Scientist: The target is a DUF503 domain-containing protein, with this sequence: MVIGSLVITLHVPESHSLKEKRQVVRSLSARLRQGFNVAVAEVGDHDLWQSAELGIACVSGDGRHADEMCQKVLRFVEGEAEAMVTGSRFELVHL

The starting design is a 63-residue minibinder: DMKYFIVGLSKGMVEEGASIETLQIYARFLIRLAAATRDPEVSELAFENASILKKEIRRKRRQ

Structure prediction before any mutation:
Amino acid sequence: MVIGSLVITLHVPESHSLKEKRQVVRSLSARLRQGFNVAVAEVGDHDLWQSAELGIACVSGDGRHADEMCQKVLRFVEGEAEAMVTGSRFELVHL
Amino acid sequence: DMKYFIVGLSKGMVEEGASIETLQIYARFLIRLAAATRDPEVSELAFENASILKKEIRRKRRQ
Repeated sequence: MVIGSLVITLHVPESHSLKEKRQVVRSLSARLRQGFNVAVAEVGDHDLWQSAELGIACVSGDGRHADEMCQKVLRFVEGEAEAMVTGSRFELVHL
Repeated sequence: DMKYFIVGLSKGMVEEGASIETLQIYARFLIRLAAATRDPEVSELAFENASILKKEIRRKRRQ
């Protein structure tokens, strides 16, 4: 049994307000929730116009699937046109 | 740090209007984290936030 946590730091270069940043980030979060069985939300940099931290949590009965899911999530986010990944941090917890 | 992550993701999902299904995924994550961790502060925080999510799920079901 494995749980995984992933934190992705994002730069949103075209955003000129908190509203614009939130639109980009919340759209991405919603698409992640639809495409992957993960919990996702903005967890940091809430007051910055061009920066966001996404937190992602996943649960699997199998460590390979948890690691694979978080890596697929990261690759999906790296493919985003409106946001650039500037950092990521991943942790696995084995039961 | 895991304490920051636990609270931040709970708050974020409630504020963003995450679905019951997504809230349930995170509640399962928190219960398992609480059982797995050797850090009693992380364990306590995980249980506290799982309770917050269960309350939010009940609130959404009443709508």

What is the site like?

Colleague: It is mostly a face of beta strands, with nonpolar target residues such as I3, A39 and A57, and charged ones such as E53. A neighboring helix contributes R26 and R33. The binder lays two helices across this surface. All structures and binding changes here are computed predictions, not laboratory measurements.

Scientist: How does Y4L+L9I compare with the starting design, our incumbent?

Colleague: Predicted affinity falls sharply. In the binder's first helix, Y4 hydrogen-bonds to target E53 and the V43 backbone, while L9 rests on target A39, V40, A41, V43 and G55. The variant has no reliable placement. Leucine cannot make tyrosine's side-chain hydrogen bonds, and isoleucine branches closer to the backbone than leucine, so either mutation could be responsible.

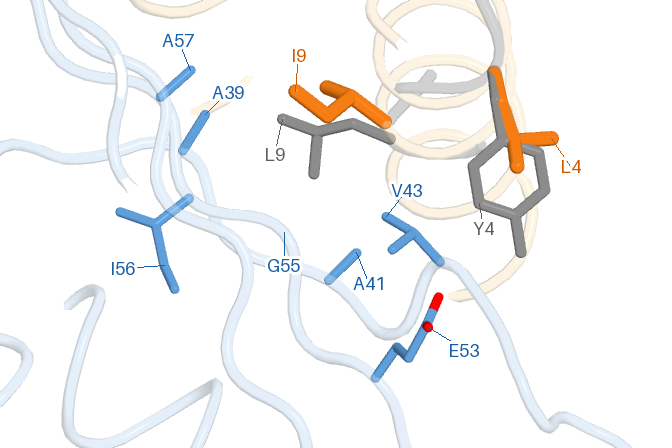
L9I and Y4L are overlaid on the incumbent's pose near target A39, V43 and E53, with old side chains gray, new ones orange and target residues blue. Throughout, dashed lines are the polar contacts of just the one model drawn; some don't hold up in repeat predictions, and the text doesn't count them.

Scientist: What about L9I+I25D?

Colleague: It is a far poorer predicted binder, with no dependable pose. Binder I25, on the second helix, normally lies against target N37 and V38. Aspartate may be costly to shield from water there, though L9I could also contribute.

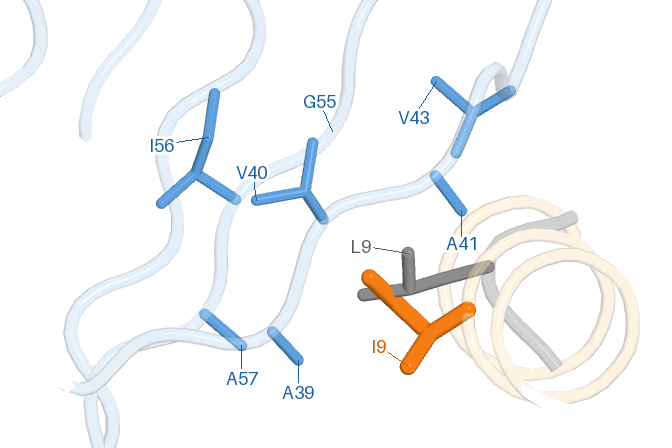
L9I is shown beside target A39, V40, A41 and V43.

Scientist: And G8Q+L33V?

Colleague: The calculation strongly disfavors it and cannot place it with confidence. G8 in the binder's first helix just grazes target E42 and V43, and L33 in the second meets target I3. Glutamine might crowd the former spot, while valine might fall short at the latter.

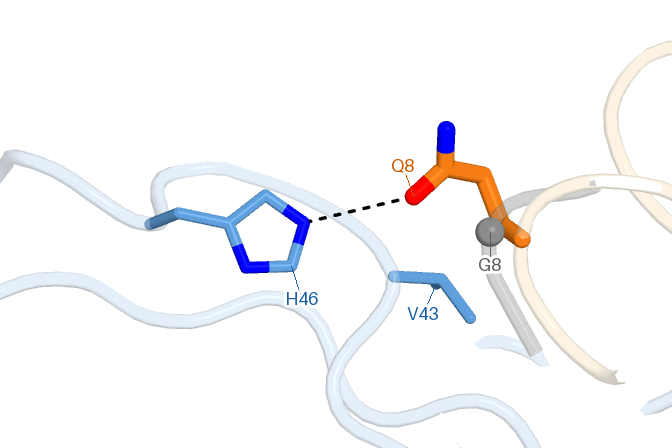
G8Q is shown with target V43 and H46.

Scientist: What does G12M+F29D do?

Colleague: It is predicted to diminish binding greatly, and its contacts are uncertain. Binder G12 skims target A41 and E42, perhaps leaving little room for methionine. Binder F29, on the second helix, covers target I3, S5 and A57, a largely nonpolar patch that probably suits aspartate poorly.

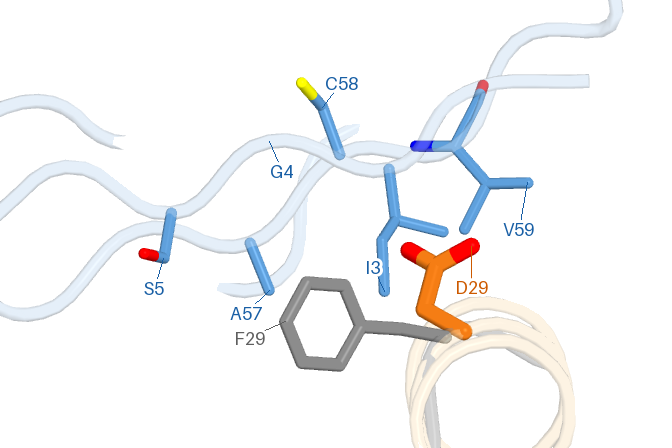
F29D is overlaid on the incumbent's pose near target I3, S5 and A57.

Scientist: How does Y4L+I25R fare?

Colleague: It is predicted to bind far worse, with no clear docking arrangement. Again the binder loses its tyrosine hydroxyl, and a long, charged side chain replaces the isoleucine beside target N37 and V38. The effects cannot be separated.

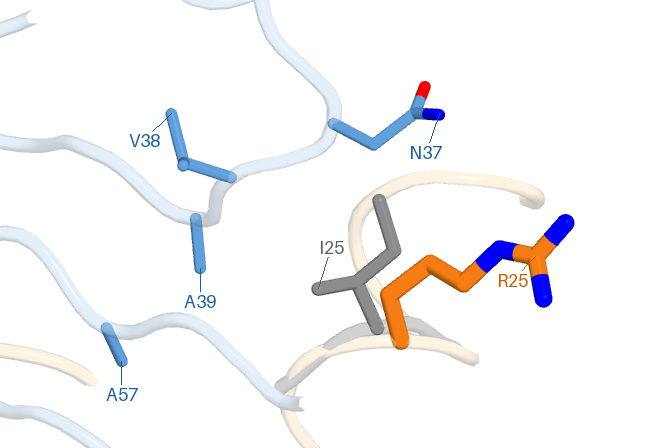
I25R is overlaid on the incumbent's pose beside target N37, V38 and A39.

Scientist: What about S19P+R32K?

Colleague: Predicted affinity rises, and this becomes the incumbent. Binder S19, in the loop between the helices, has no steady target contact, whereas proline brushes target R33. On the second helix, K32 keeps arginine's contacts with target M1, V59 and L95, though not I3, and binder L9 loses target A39. The contacts don't explain the gain. Proline may stiffen the loop usefully, but neither mutation appears alone.

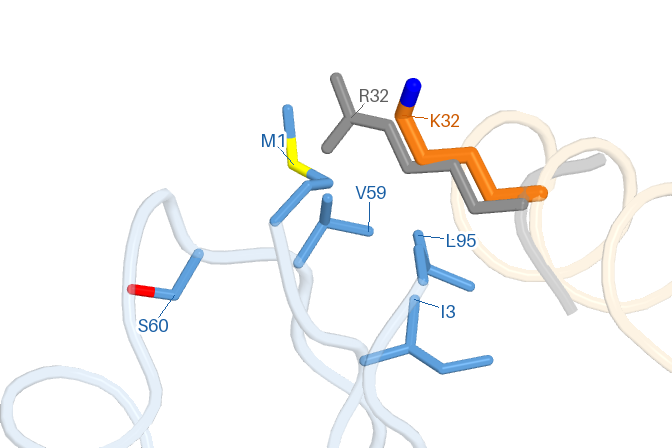
R32K is shown among target M1, I3, V59 and L95.

Scientist: With those carried forward, what does Y4R+Y26A do?

Colleague: It is predicted to boost binding, so both mutations join the incumbent. Binder position 4 trades a hydrogen bond to the target's V43 backbone for a salt bridge with E53, despite the like charge of target R89 nearby. On the second helix, Y26 lies against target A39 and A57, while alanine hardly reaches A39.

Elsewhere, binder L9 and I25 gain target A39, and binder A18 meets target R33, but L9 leaves target A41, V43 and G55. The salt bridge may help, or removing the bulky ring at position 26 may let the helices settle differently.

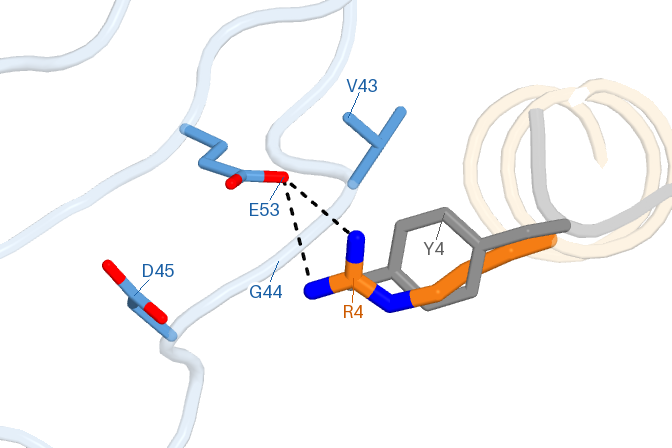
Y4R is shown with target V43, G44, D45 and E53.

Scientist: How does L9Y+I25M compare with that incumbent?

Colleague: Predicted affinity falls steeply, and no trustworthy pose emerges. Binder L9 sits on target A39 and V40, and binder I25 on target N37, V38 and A39. This stretch may accommodate compact aliphatic groups more readily than a large ring or a longer, flexible chain.

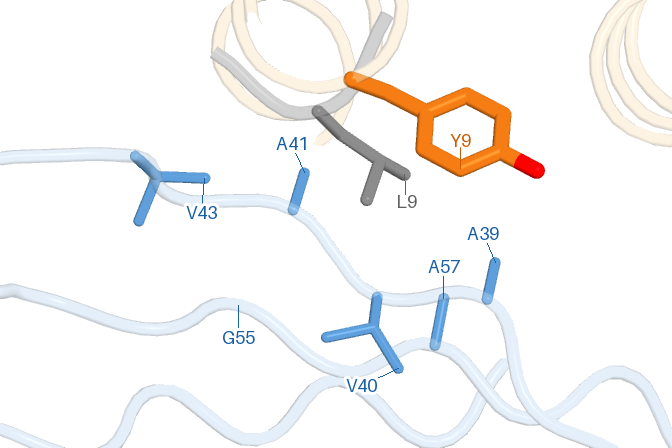
L9Y is shown near target A39, V40 and A41.

Scientist: And T22M+R28L?

Colleague: That design is a poorer predicted binder. Both second-helix positions keep their partners, target R33 for position 22 and target V59 for position 28. However, binder L9 loses target A39 and V40, and binder A18 loses target R33, suggesting that the cost lies in disturbed packing elsewhere.

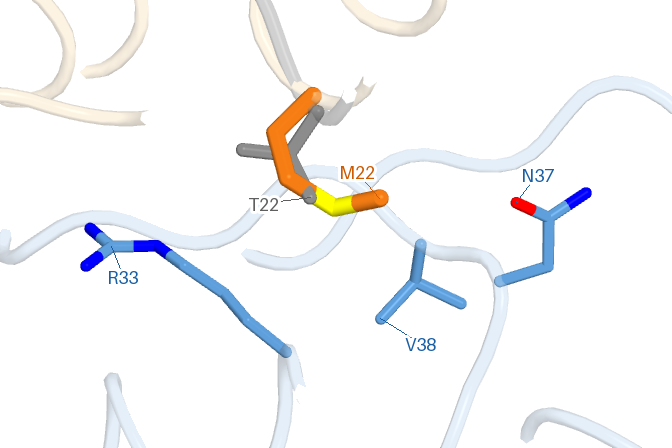
T22M is shown beside target R33, N37 and V38.

Scientist: What happens with M2L+F29M?

Colleague: It is disfavored by the calculation. Binder M2, early in the first helix, only grazes target S5 and E91, while leucine rests on V93. Methionine at binder position 29 keeps target I3 and A57 but exchanges S5 for V59.

Binder L33 and A36 gain target L95, yet binder I25 loses target V38 and A39, and binder K32 loses target M1. Binder E16 also approaches the like-charged target E42. Apparently the new packing does not repay these costs.

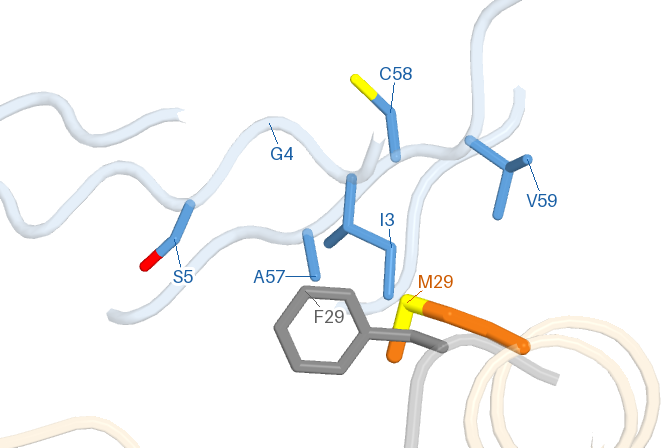
F29M is shown with target I3, S5, A57 and V59.

Scientist: What about R4L+E16S?

Colleague: It is predicted to bind much worse, and its placement is unresolved. Binder E16, on the first helix, forms a salt bridge with target R33, hydrogen-bonds to the E42 backbone and lies against R26 and A41. These mutations remove both that charge pair and the one between binder R4 and target E53, a plausible reason for the drop.

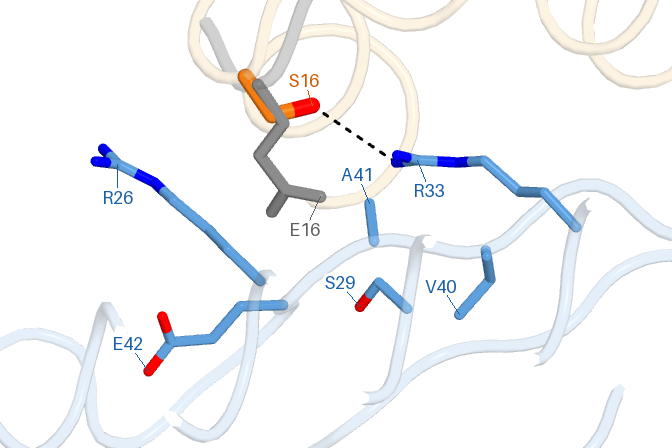
E16S is shown among target R26, R33, A41 and E42.

Scientist: How does F29Y+L33F fare?

Colleague: The calculation heavily disfavors it, offering no reliable pose. Both original binder residues touch target I3. An added hydroxyl and a second ring could overcrowd that patch, or leave the hydroxyl buried without a partner.

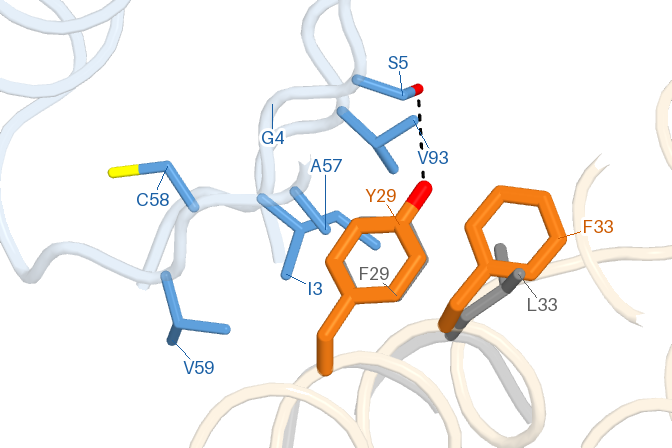
F29Y and L33F are shown near target I3, S5, A57 and V93.

Scientist: And E16R+T22Y?

Colleague: Predicted affinity falls a long way, and the new contacts are uncertain. Binder E16 and T22 both meet target R33. Reversing the charge at position 16 would turn attraction into repulsion, and tyrosine adds bulk beside the same arginine.

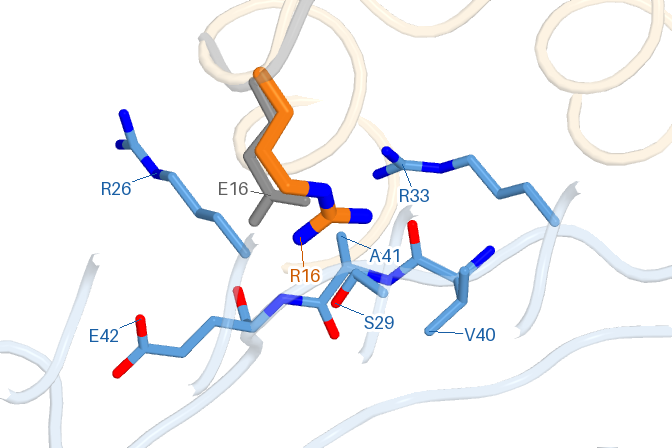
E16R is overlaid on the incumbent's pose near target R26, R33 and E42.

Scientist: What does F29V+L33R do?

Colleague: It is predicted to diminish binding severely, without a convincing pose. Valine probably cannot span target I3, S5 and A57 as phenylalanine does, and the binder's new arginine would bring a charge toward the nonpolar I3.

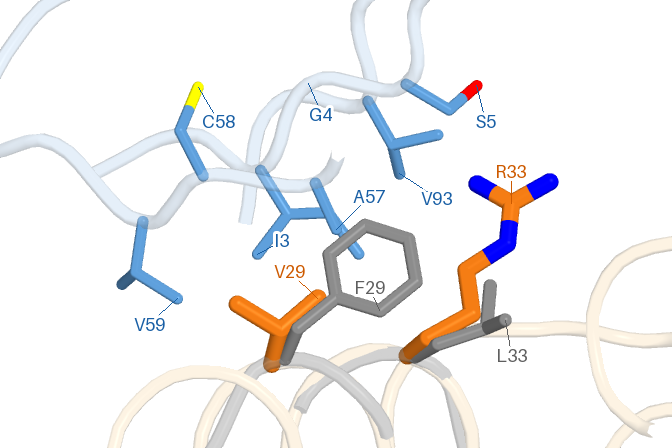
F29V and L33R are overlaid on the incumbent's pose near target I3, S5 and A57.

Scientist: What about M2Y+A18D?

Colleague: It is a much poorer predicted binder and cannot be placed reliably. Binder M2 has only glancing contacts, and A18 in the binder's loop leans on target R33. Aspartate might even be expected to attract that arginine, so the contacts offer no clear explanation.

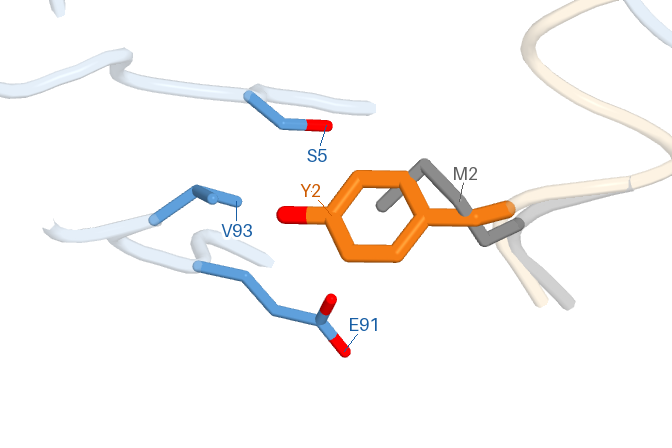
M2Y is shown with target S5, E91 and V93.

Scientist: And F5Q+F29Y?

Colleague: It is predicted to bind far worse, with its pose in doubt. F5 in the binder's first helix covers target S5, V7, G55, I56 and A57, sharing S5 and A57 with binder F29. Both mutations add polarity to this aromatic pair, which may undermine its packing.

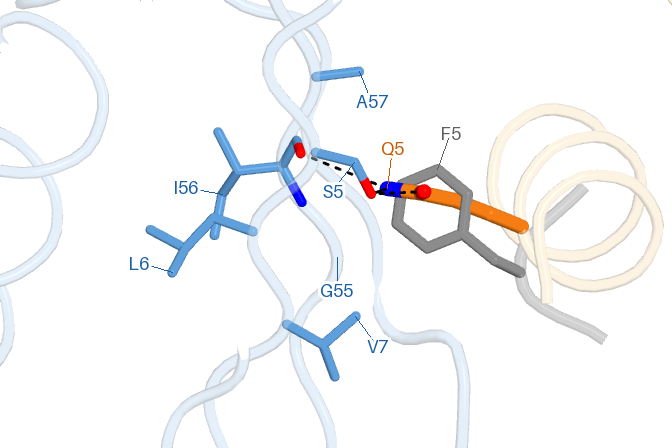
F5Q is shown among target S5, V7, G55, I56 and A57.

Scientist: Which design is best overall?

Colleague: The one carrying Y4R+S19P+Y26A+R32K, a far better predicted binder than the start, with a confidently modelled interface: DMKRFIVGLSKGMVEEGAPIETLQIAARFLIKLAAATRDPEVSELAFENASILKKEIRRKRRQ

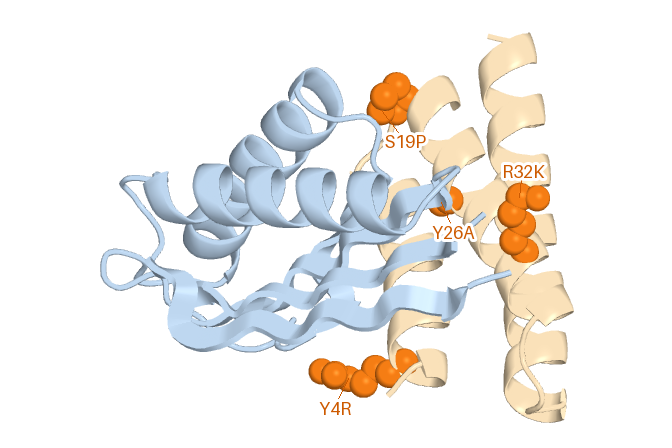
The whole final complex is shown with the target pale blue, the binder pale orange and the side chains of Y4R, S19P, Y26A and R32K as orange spheres.

Scientist: So what does this target want from a binder?

Colleague: The predictions favor a nonpolar center: phenylalanines at binder positions 5 and 29 over target S5 and A57, aliphatic L9 and I25 alongside M13 around target A39, and L33 against target I3. Around it, they favor complementary charges, with binder E16 facing target R33 and binder R4 facing target E53. The best design also has proline in the loop, a small residue at 26, and K32 lying along target M1, I3, V59 and L95.

They disfavor designs that add charge or polarity to the center, reshape its side chains, enlarge binder G8 or G12, or remove the negative charge at 16. Since the mutations all come in pairs, each single-position preference remains an inference.